Side-chain replacements in a nanobody designed against an SsgA family regulator

The target, an SsgA family sporulation and cell division regulator from Actinomycetes, has the sequence: MSHEEEFGFAFEERYRPLLAVLGVRPSTCRLTLTDEVLRVRFGPWLVLSPRHNVTGAEPSGPFSPLKAIGVHVSLADGGLTFGSSTTQGVCICFRRSVSGSEPLGLLRHPALTVTVEDPARLIALLTSESRPACP

The starting binder, a nanobody of 119 residues, has the sequence: QVQLVESGGGLVQAGGSLRLSCAASGSISNVKAAGWYRQAPGKQRELVATILNSGSTYYADSVKGRFTISRDNAKNTVYLQMNSLKPEDTAVYYCRHLIRRGSRSPAYWGQGTQVTVSS

Predicted complex (target, then binder):
Amino acid sequence: MSHEEEFGFAFEERYRPLLAVLGVRPSTCRLTLTDEVLRVRFGPWLVLSPRHNVTGAEPSGPFSPLKAIGVHVSLADGGLTFGSSTTQGVCICFRRSVSGSEPLGLLRHPALTVTVEDPARLIALLTSESRPACP
Amino acid sequence: QVQLVESGGGLVQAGGSLRLSCAASGSISNVKAAGWYRQAPGKQRELVATILNSGSTYYADSVKGRFTISRDNAKNTVYLQMNSLKPEDTAVYYCRHLIRRGSRSPAYWGQGTQVTVSS
């Protein structure tokens, strides 16, 4: 019962109307971390990964709004961003790339950046054990 | 090559204070996050406090209000000020840094320092 950690997303007020058009609201965004699973819901988007597939996490940001607000895929490395604010986020790295940017699972992403509340806690939880460094 | 060296541990009476230091030796230029963890005998290692390069902090509920994490970037040193110590704070305290290396920020751990709080 007490093995589940939940994180809301930090929303900048000025981007709420745009995000709401995408179905992205505080009530539809949540990161859940258990001993076995990392689950990230961002409106209609969902990334699901085994906990052991996470190889690291680090703080990221600040961001340009054009690169962060909403759902973005980096052309440089294929990284996925779920962004609700521009000030700071967490980049989560995976051993095996994850899907979640589109419904067919055709696109794969080696990292996921999330603009969650309490990024220090998330990073601390994801890096509290001896884990391989992000590739 | 980076080595983290904790200092400031020891024996203290309940209600007392200690200040832990974690100095990085070697070439170090981009610490993304720093933190303190502790492990009592027979228990899992637990987070105590974390500070990000942005200045954002997090504290475990068991130490909130009593412990303060801080950073001196000029000295590449992270501190944990521990006040109002209790016997349950007895543990080996480990410092951990996330340090940028190329495109990634691996974790580096110190060897630990013993803190013992007598009743």

The site on the target comprises a helix running from Pro119 to Ser128, a strand bearing Ala57, Glu58 and Pro59, and loop residues including Gly61 and Gln88. The binder meets it with its three complementarity-determining loops (CDR1 to CDR3) and part of its framework. Numbering is sequential along each chain and follows no antibody scheme.

All structures and outcomes here are computed predictions, not laboratory measurements. Each round alters the best design so far, called the parent, and replacements are carried forward only when they improve on it.

The first round changes binder Tyr58 to Leu in CDR2, and the modelled interface deteriorates sharply. The tyrosine lies against Ala120 and Arg121 of the target helix, whereas the leucine variant cannot be placed reliably. A branched aliphatic group seems a poor substitute for the flat phenol ring.

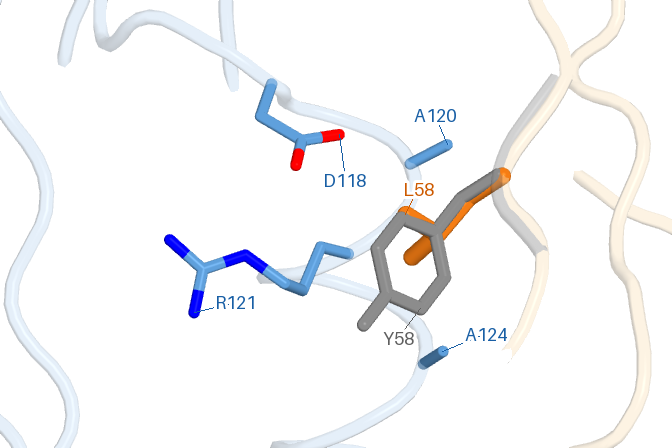
Binder Tyr58 to Leu is overlaid on the parent's pose, with the old side chain gray, the new one orange, and target Asp118, Ala120, Arg121 and Ala124 blue. Dashes in these pictures mark polar contacts in a single prediction; a bond that most other predictions lack is treated as absent in the text.

With binder Asn53 to Lys, also in CDR2, the modelled interface deteriorates. The asparagine only grazes target Pro59, and the variant's position is uncertain, so the contacts do not explain the loss.

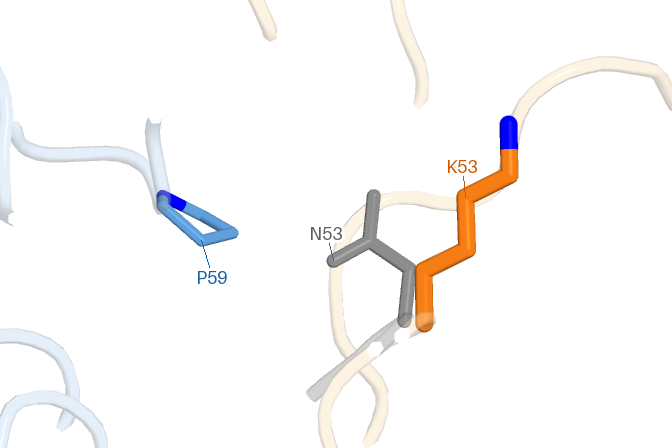
Binder Asn53 to Lys is shown beside target Pro59.

Binder Arg104 to Tyr, in CDR3, causes a large deterioration of the modelled interface. The arginine rests on Cys134 and Pro135 at the target's C-terminus, while tyrosine yields no dependable arrangement. A flexible, charged chain may suit this end of the site better than a rigid ring.

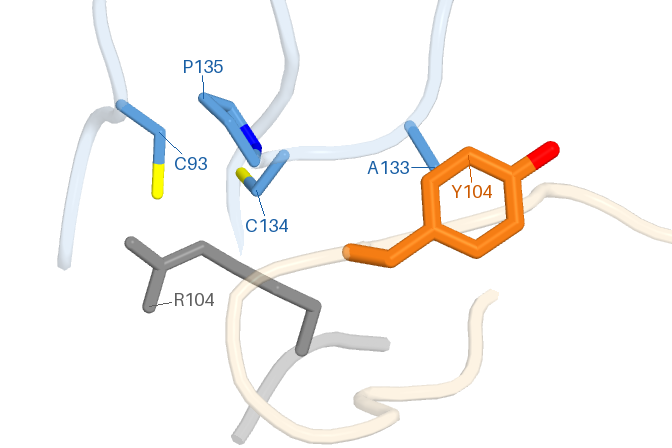
Binder Arg104 to Tyr is overlaid on the parent's pose near target Cys93, Ala133, Cys134 and Pro135.

Changing the neighbouring binder Ser105 to Gly makes the modelled interface deteriorate severely. The serine touches and hydrogen-bonds to target Glu58, and without it the complex is poorly defined. Lost contact and a looser CDR3 backbone are both plausible causes.

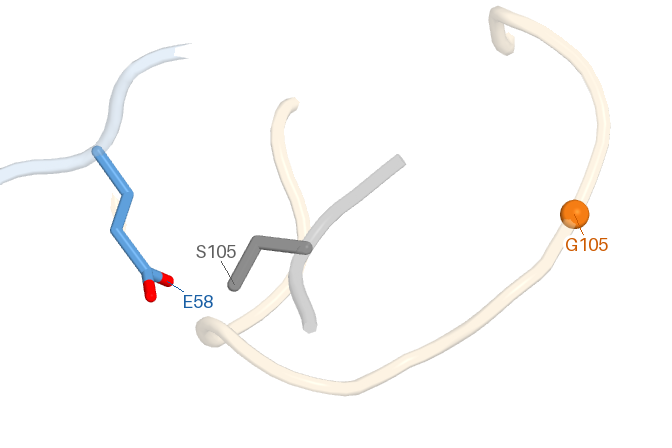
Binder Ser105 to Gly is overlaid on the parent's pose beside target Glu58.

The next round takes binder Pro106 to Thr, and the modelled interface deteriorates. The proline has no consistent contact with the target, yet the variant lacks a settled placement. Any contribution is probably indirect, perhaps through stiffening CDR3.

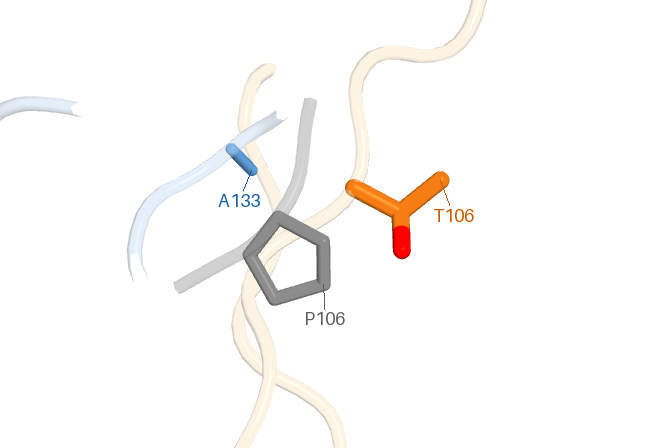
Binder Pro106 to Thr is shown with target Ala133.

After binder Thr57 to Phe, in CDR2, the modelled interface improves. Both residues merely brush target Ala120, so the contacts leave the gain unexplained. Phe57 becomes part of the parent.

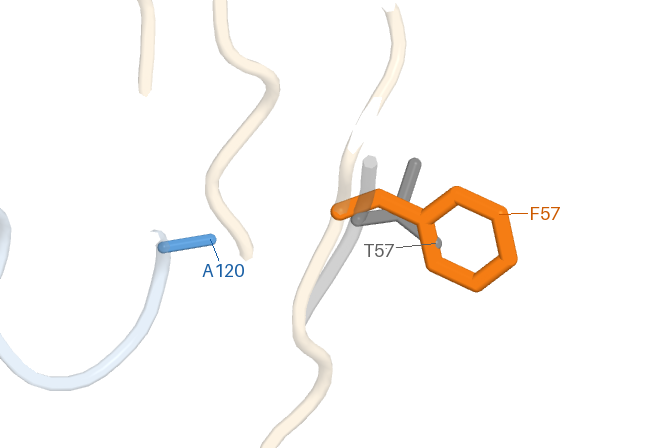
Binder Thr57 to Phe is shown with target Ala120.

Binder Phe57 to Trp and Tyr58 to Glu are made together, and the modelled interface deteriorates greatly. The parent has a marginal contact from Phe57 to target Ala120 and fuller packing from Tyr58 onto target Ala120 and Arg121, but the variant finds no reliable position. Losing the tyrosine may matter, as in the first round, although the two effects cannot be separated.

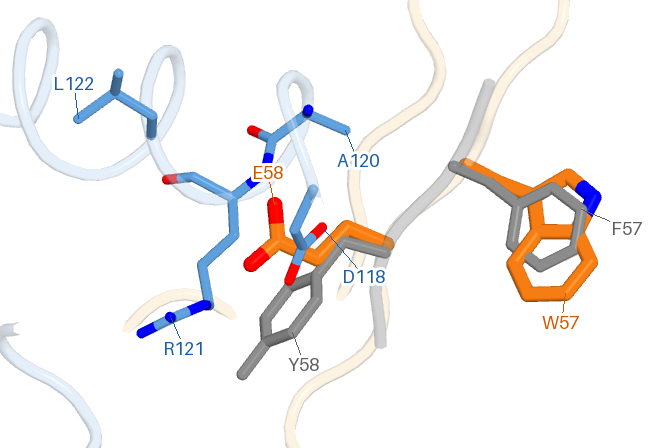
Binder Phe57 to Trp and Tyr58 to Glu are overlaid on the parent's pose near target Asp118, Ala120, Arg121 and Leu122.

With binder Ser105 to Arg, the modelled interface deteriorates. The hydrogen bond to target Glu58 gives way to a salt bridge, the arginine reaches target Cys93, and binder Arg100 also comes against Glu58. The cost of accommodating a long side chain may outweigh these added contacts, despite the complementary charge.

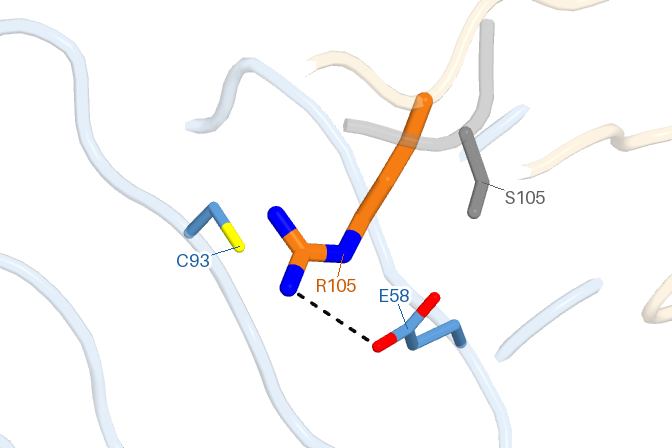
Binder Ser105 to Arg is shown with target Glu58 and Cys93.

Pairing binder Arg96 to Thr with Ser105 to Asn brings a steep deterioration of the modelled interface. The original CDR3 residues hydrogen-bond to target Thr127 and Glu58, respectively, and the variant has no trustworthy placement. Either replacement, or both, could be responsible.

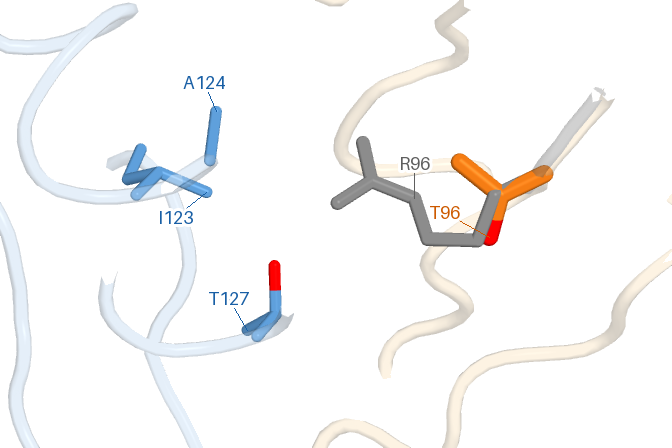
Binder Arg96 to Thr is overlaid on the parent's pose near target Ile123, Ala124 and Thr127.

When binder Leu52 to Phe accompanies Tyr58 to Arg, the modelled interface deteriorates sharply. Leu52 fits against target Pro119, Ala120 and Ile123, and Tyr58 covers target Ala120 and Arg121, whereas the variant's geometry is unresolved. Crowding by phenylalanine and repulsion from target Arg121 are possible causes, but neither is isolated.

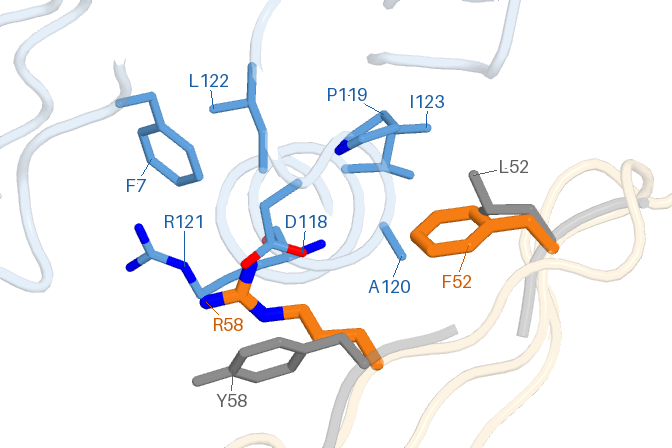
Binder Leu52 to Phe and Tyr58 to Arg are overlaid on the parent's pose near target Phe7 and Asp118 through Ile123.

Binder Arg96 to Ile is made alone, and the modelled interface deteriorates severely. An isoleucine side chain cannot supply arginine's hydrogen bond to target Thr127, and no clear binding mode emerges. This parent appears to depend on that polar contact or on arginine's reach.

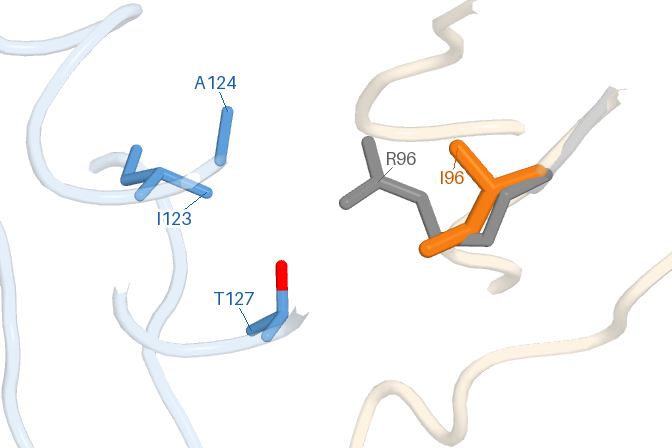
Binder Arg96 to Ile is overlaid on the parent's pose near target Ile123, Ala124 and Thr127.

Changing binder Tyr58 to Trp produces a large deterioration in the modelled interface. Tyrosine's packing against target Ala120 and Arg121 gives way to an uncertain complex. Aromatic character alone is apparently insufficient, and tyrosine's particular size or its hydroxyl may be what matters.

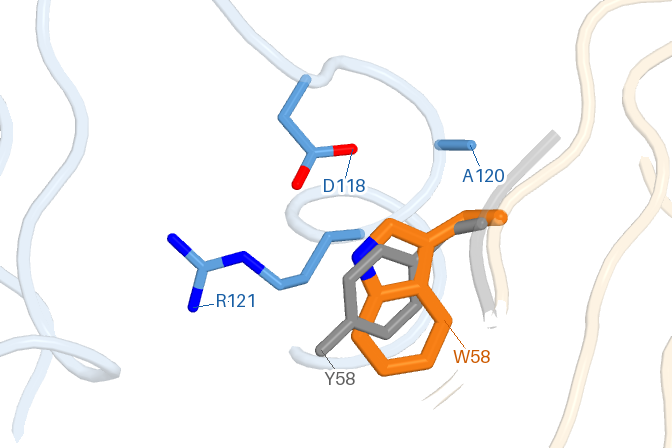
Binder Tyr58 to Trp is overlaid on the parent's pose near target Asp118, Ala120 and Arg121.

Following binder Ser56 to Gly, in CDR2, the modelled interface deteriorates greatly. In this parent the serine hydrogen-bonds to target Gln88, whereas glycine only skims target Ala120 and the binder moves. A side chain here may help hold the loop against the target.

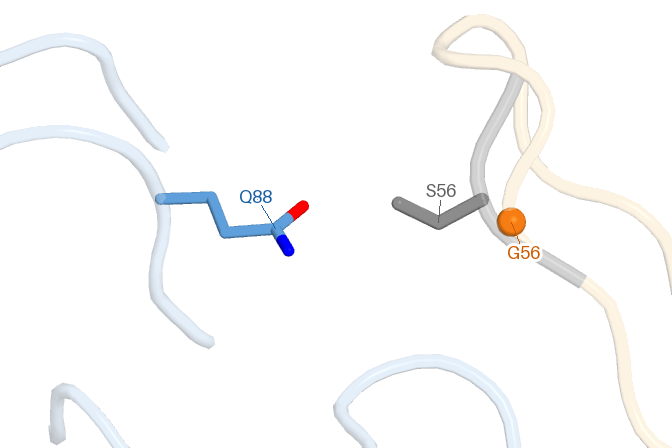
Binder Ser56 to Gly is shown with target Gln88.

Binder Leu98 to Trp, in CDR3, improves the modelled interface and is retained. Leucine contacts target Thr127, while tryptophan lies against target Glu58, Pro59 and Ile123 and hydrogen-bonds to the backbone of Ala57. The indole probably helps because it is broad enough to span strand and helix and also carries an NH donor.

The binder repositions as well. Its Lys32 gains a hydrogen bond to the backbone of target Gly61, and its Leu52 reaches target Gln88. Binder Tyr37 moves its hydrogen bond from the target's Ala124 backbone to Thr127 and leaves Ser128, while binder Thr50 loses contact with target Ala120.

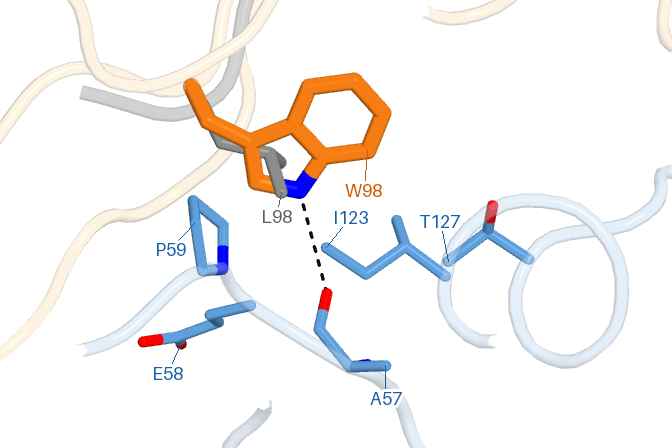
Binder Leu98 to Trp is shown with the earlier binder overlaid on the new pose, beside target Ala57, Glu58, Pro59, Ile123 and Thr127.

Binder Lys32 to Arg, in CDR1, leaves the modelled interface essentially unchanged. Both long, basic residues rest on target Pro59 and hydrogen-bond to the backbone of target Gly61, which suggests they do the same job. The parent keeps lysine.

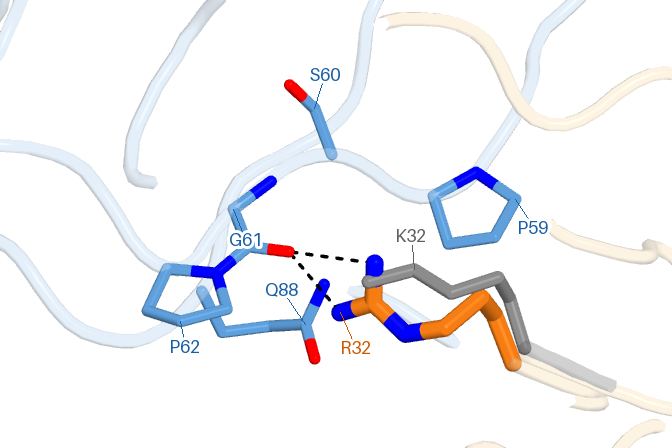
Binder Lys32 to Arg is shown with target Pro59 through Pro62 and Gln88.

With binder Ser56 to Tyr and Arg96 to Asn together, the modelled interface improves, and both enter the parent. Ser56, by now touching target Pro119 and hydrogen-bonding to the backbone of Ala120, gives way to a ring lying against target Gln88 and Pro119. Arg96 scarcely reaches target Thr127 in the repositioned binder, which may explain why it can now be replaced, and Asn96 makes no lasting contact. Binder Tyr37 trades its hydrogen bond to Thr127 for packing, and binder Trp98 and Trp109 settle against the same residue. Neither replacement can be credited alone.

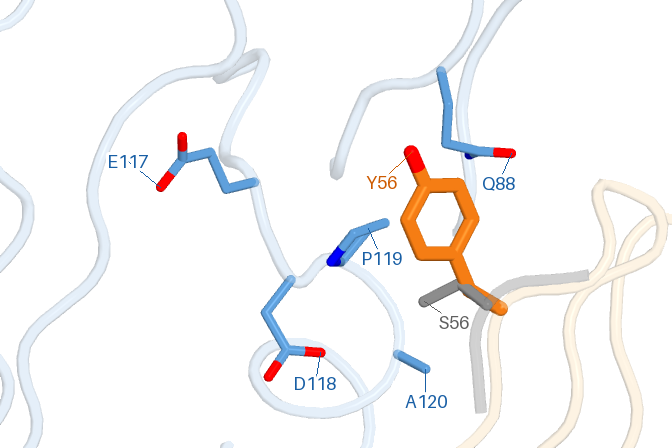
Binder Ser56 to Tyr is shown with target Gln88 and Glu117 through Ala120.

On changing binder Tyr56 to Arg, the modelled interface deteriorates, so tyrosine stays. Arginine keeps contact with target Pro119 and hydrogen-bonds to the backbone of target Glu117, but packing against Gln88 disappears and binder Leu52 leaves target Ile123. The new bond apparently does not compensate for the lost packing.

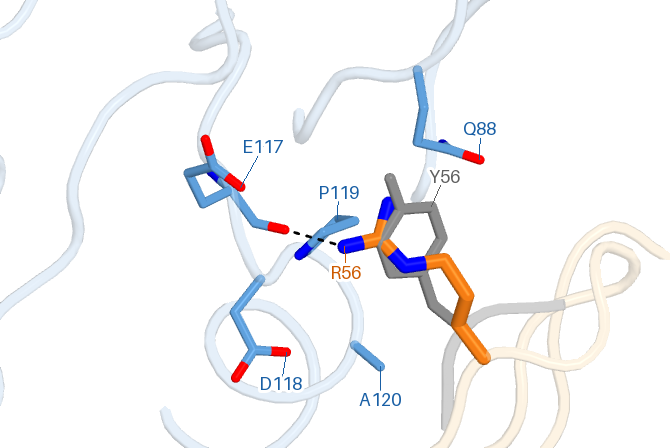
Binder Tyr56 to Arg is shown with target Gln88 and Glu117 through Ala120.

The best design overall carries Ser56 to Tyr, Thr57 to Phe, Arg96 to Asn and Leu98 to Trp. Its interface is confidently predicted and greatly improved over the starting model, and its sequence is: QVQLVESGGGLVQAGGSLRLSCAASGSISNVKAAGWYRQAPGKQRELVATILNSGYFYYADSVKGRFTISRDNAKNTVYLQMNSLKPEDTAVYYCNHWIRRGSRSPAYWGQGTQVTVSS

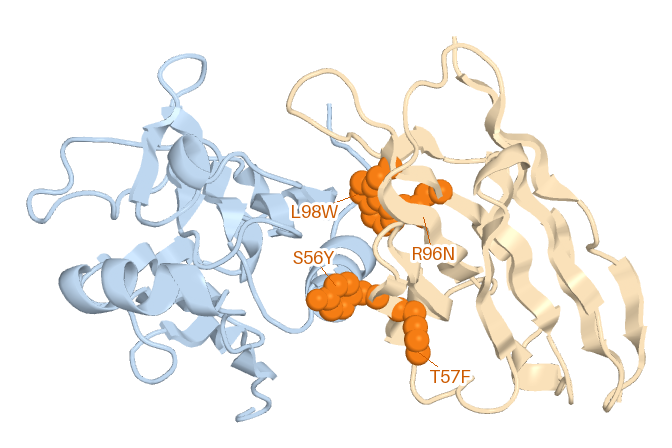
The whole final complex is shown with the target pale blue, the binder pale orange, and side chains that differ from the start as orange spheres.

The predictions favor a binder that engages the target's helix and strand together. Binder Trp98 links the two with a broad ring and a hydrogen bond to the target backbone. On the helix, binder position 58 favors tyrosine against target Ala120 and Arg121, and position 56 favors tyrosine over arginine against target Pro119 and nearby Gln88. Binder Leu52 and framework Tyr37, Leu47 and Trp109 complete the packing, though none is tested alone. Elsewhere in the binder, the models favor a small, polar Ser105 and a flexible Arg104 beside target Glu58, accept lysine or arginine at 32, and prefer Phe57, Asn53 and Pro106 for reasons the contacts do not reveal.

The predictions disfavor glycine at binder positions 56 and 105, leucine or tryptophan at 58, tyrosine at 104, and arginine at 105 even with its salt bridge. They also argue against removing binder Arg96 while it hydrogen-bonds to target Thr127, although asparagine is accommodated there alongside Trp98 and Tyr56.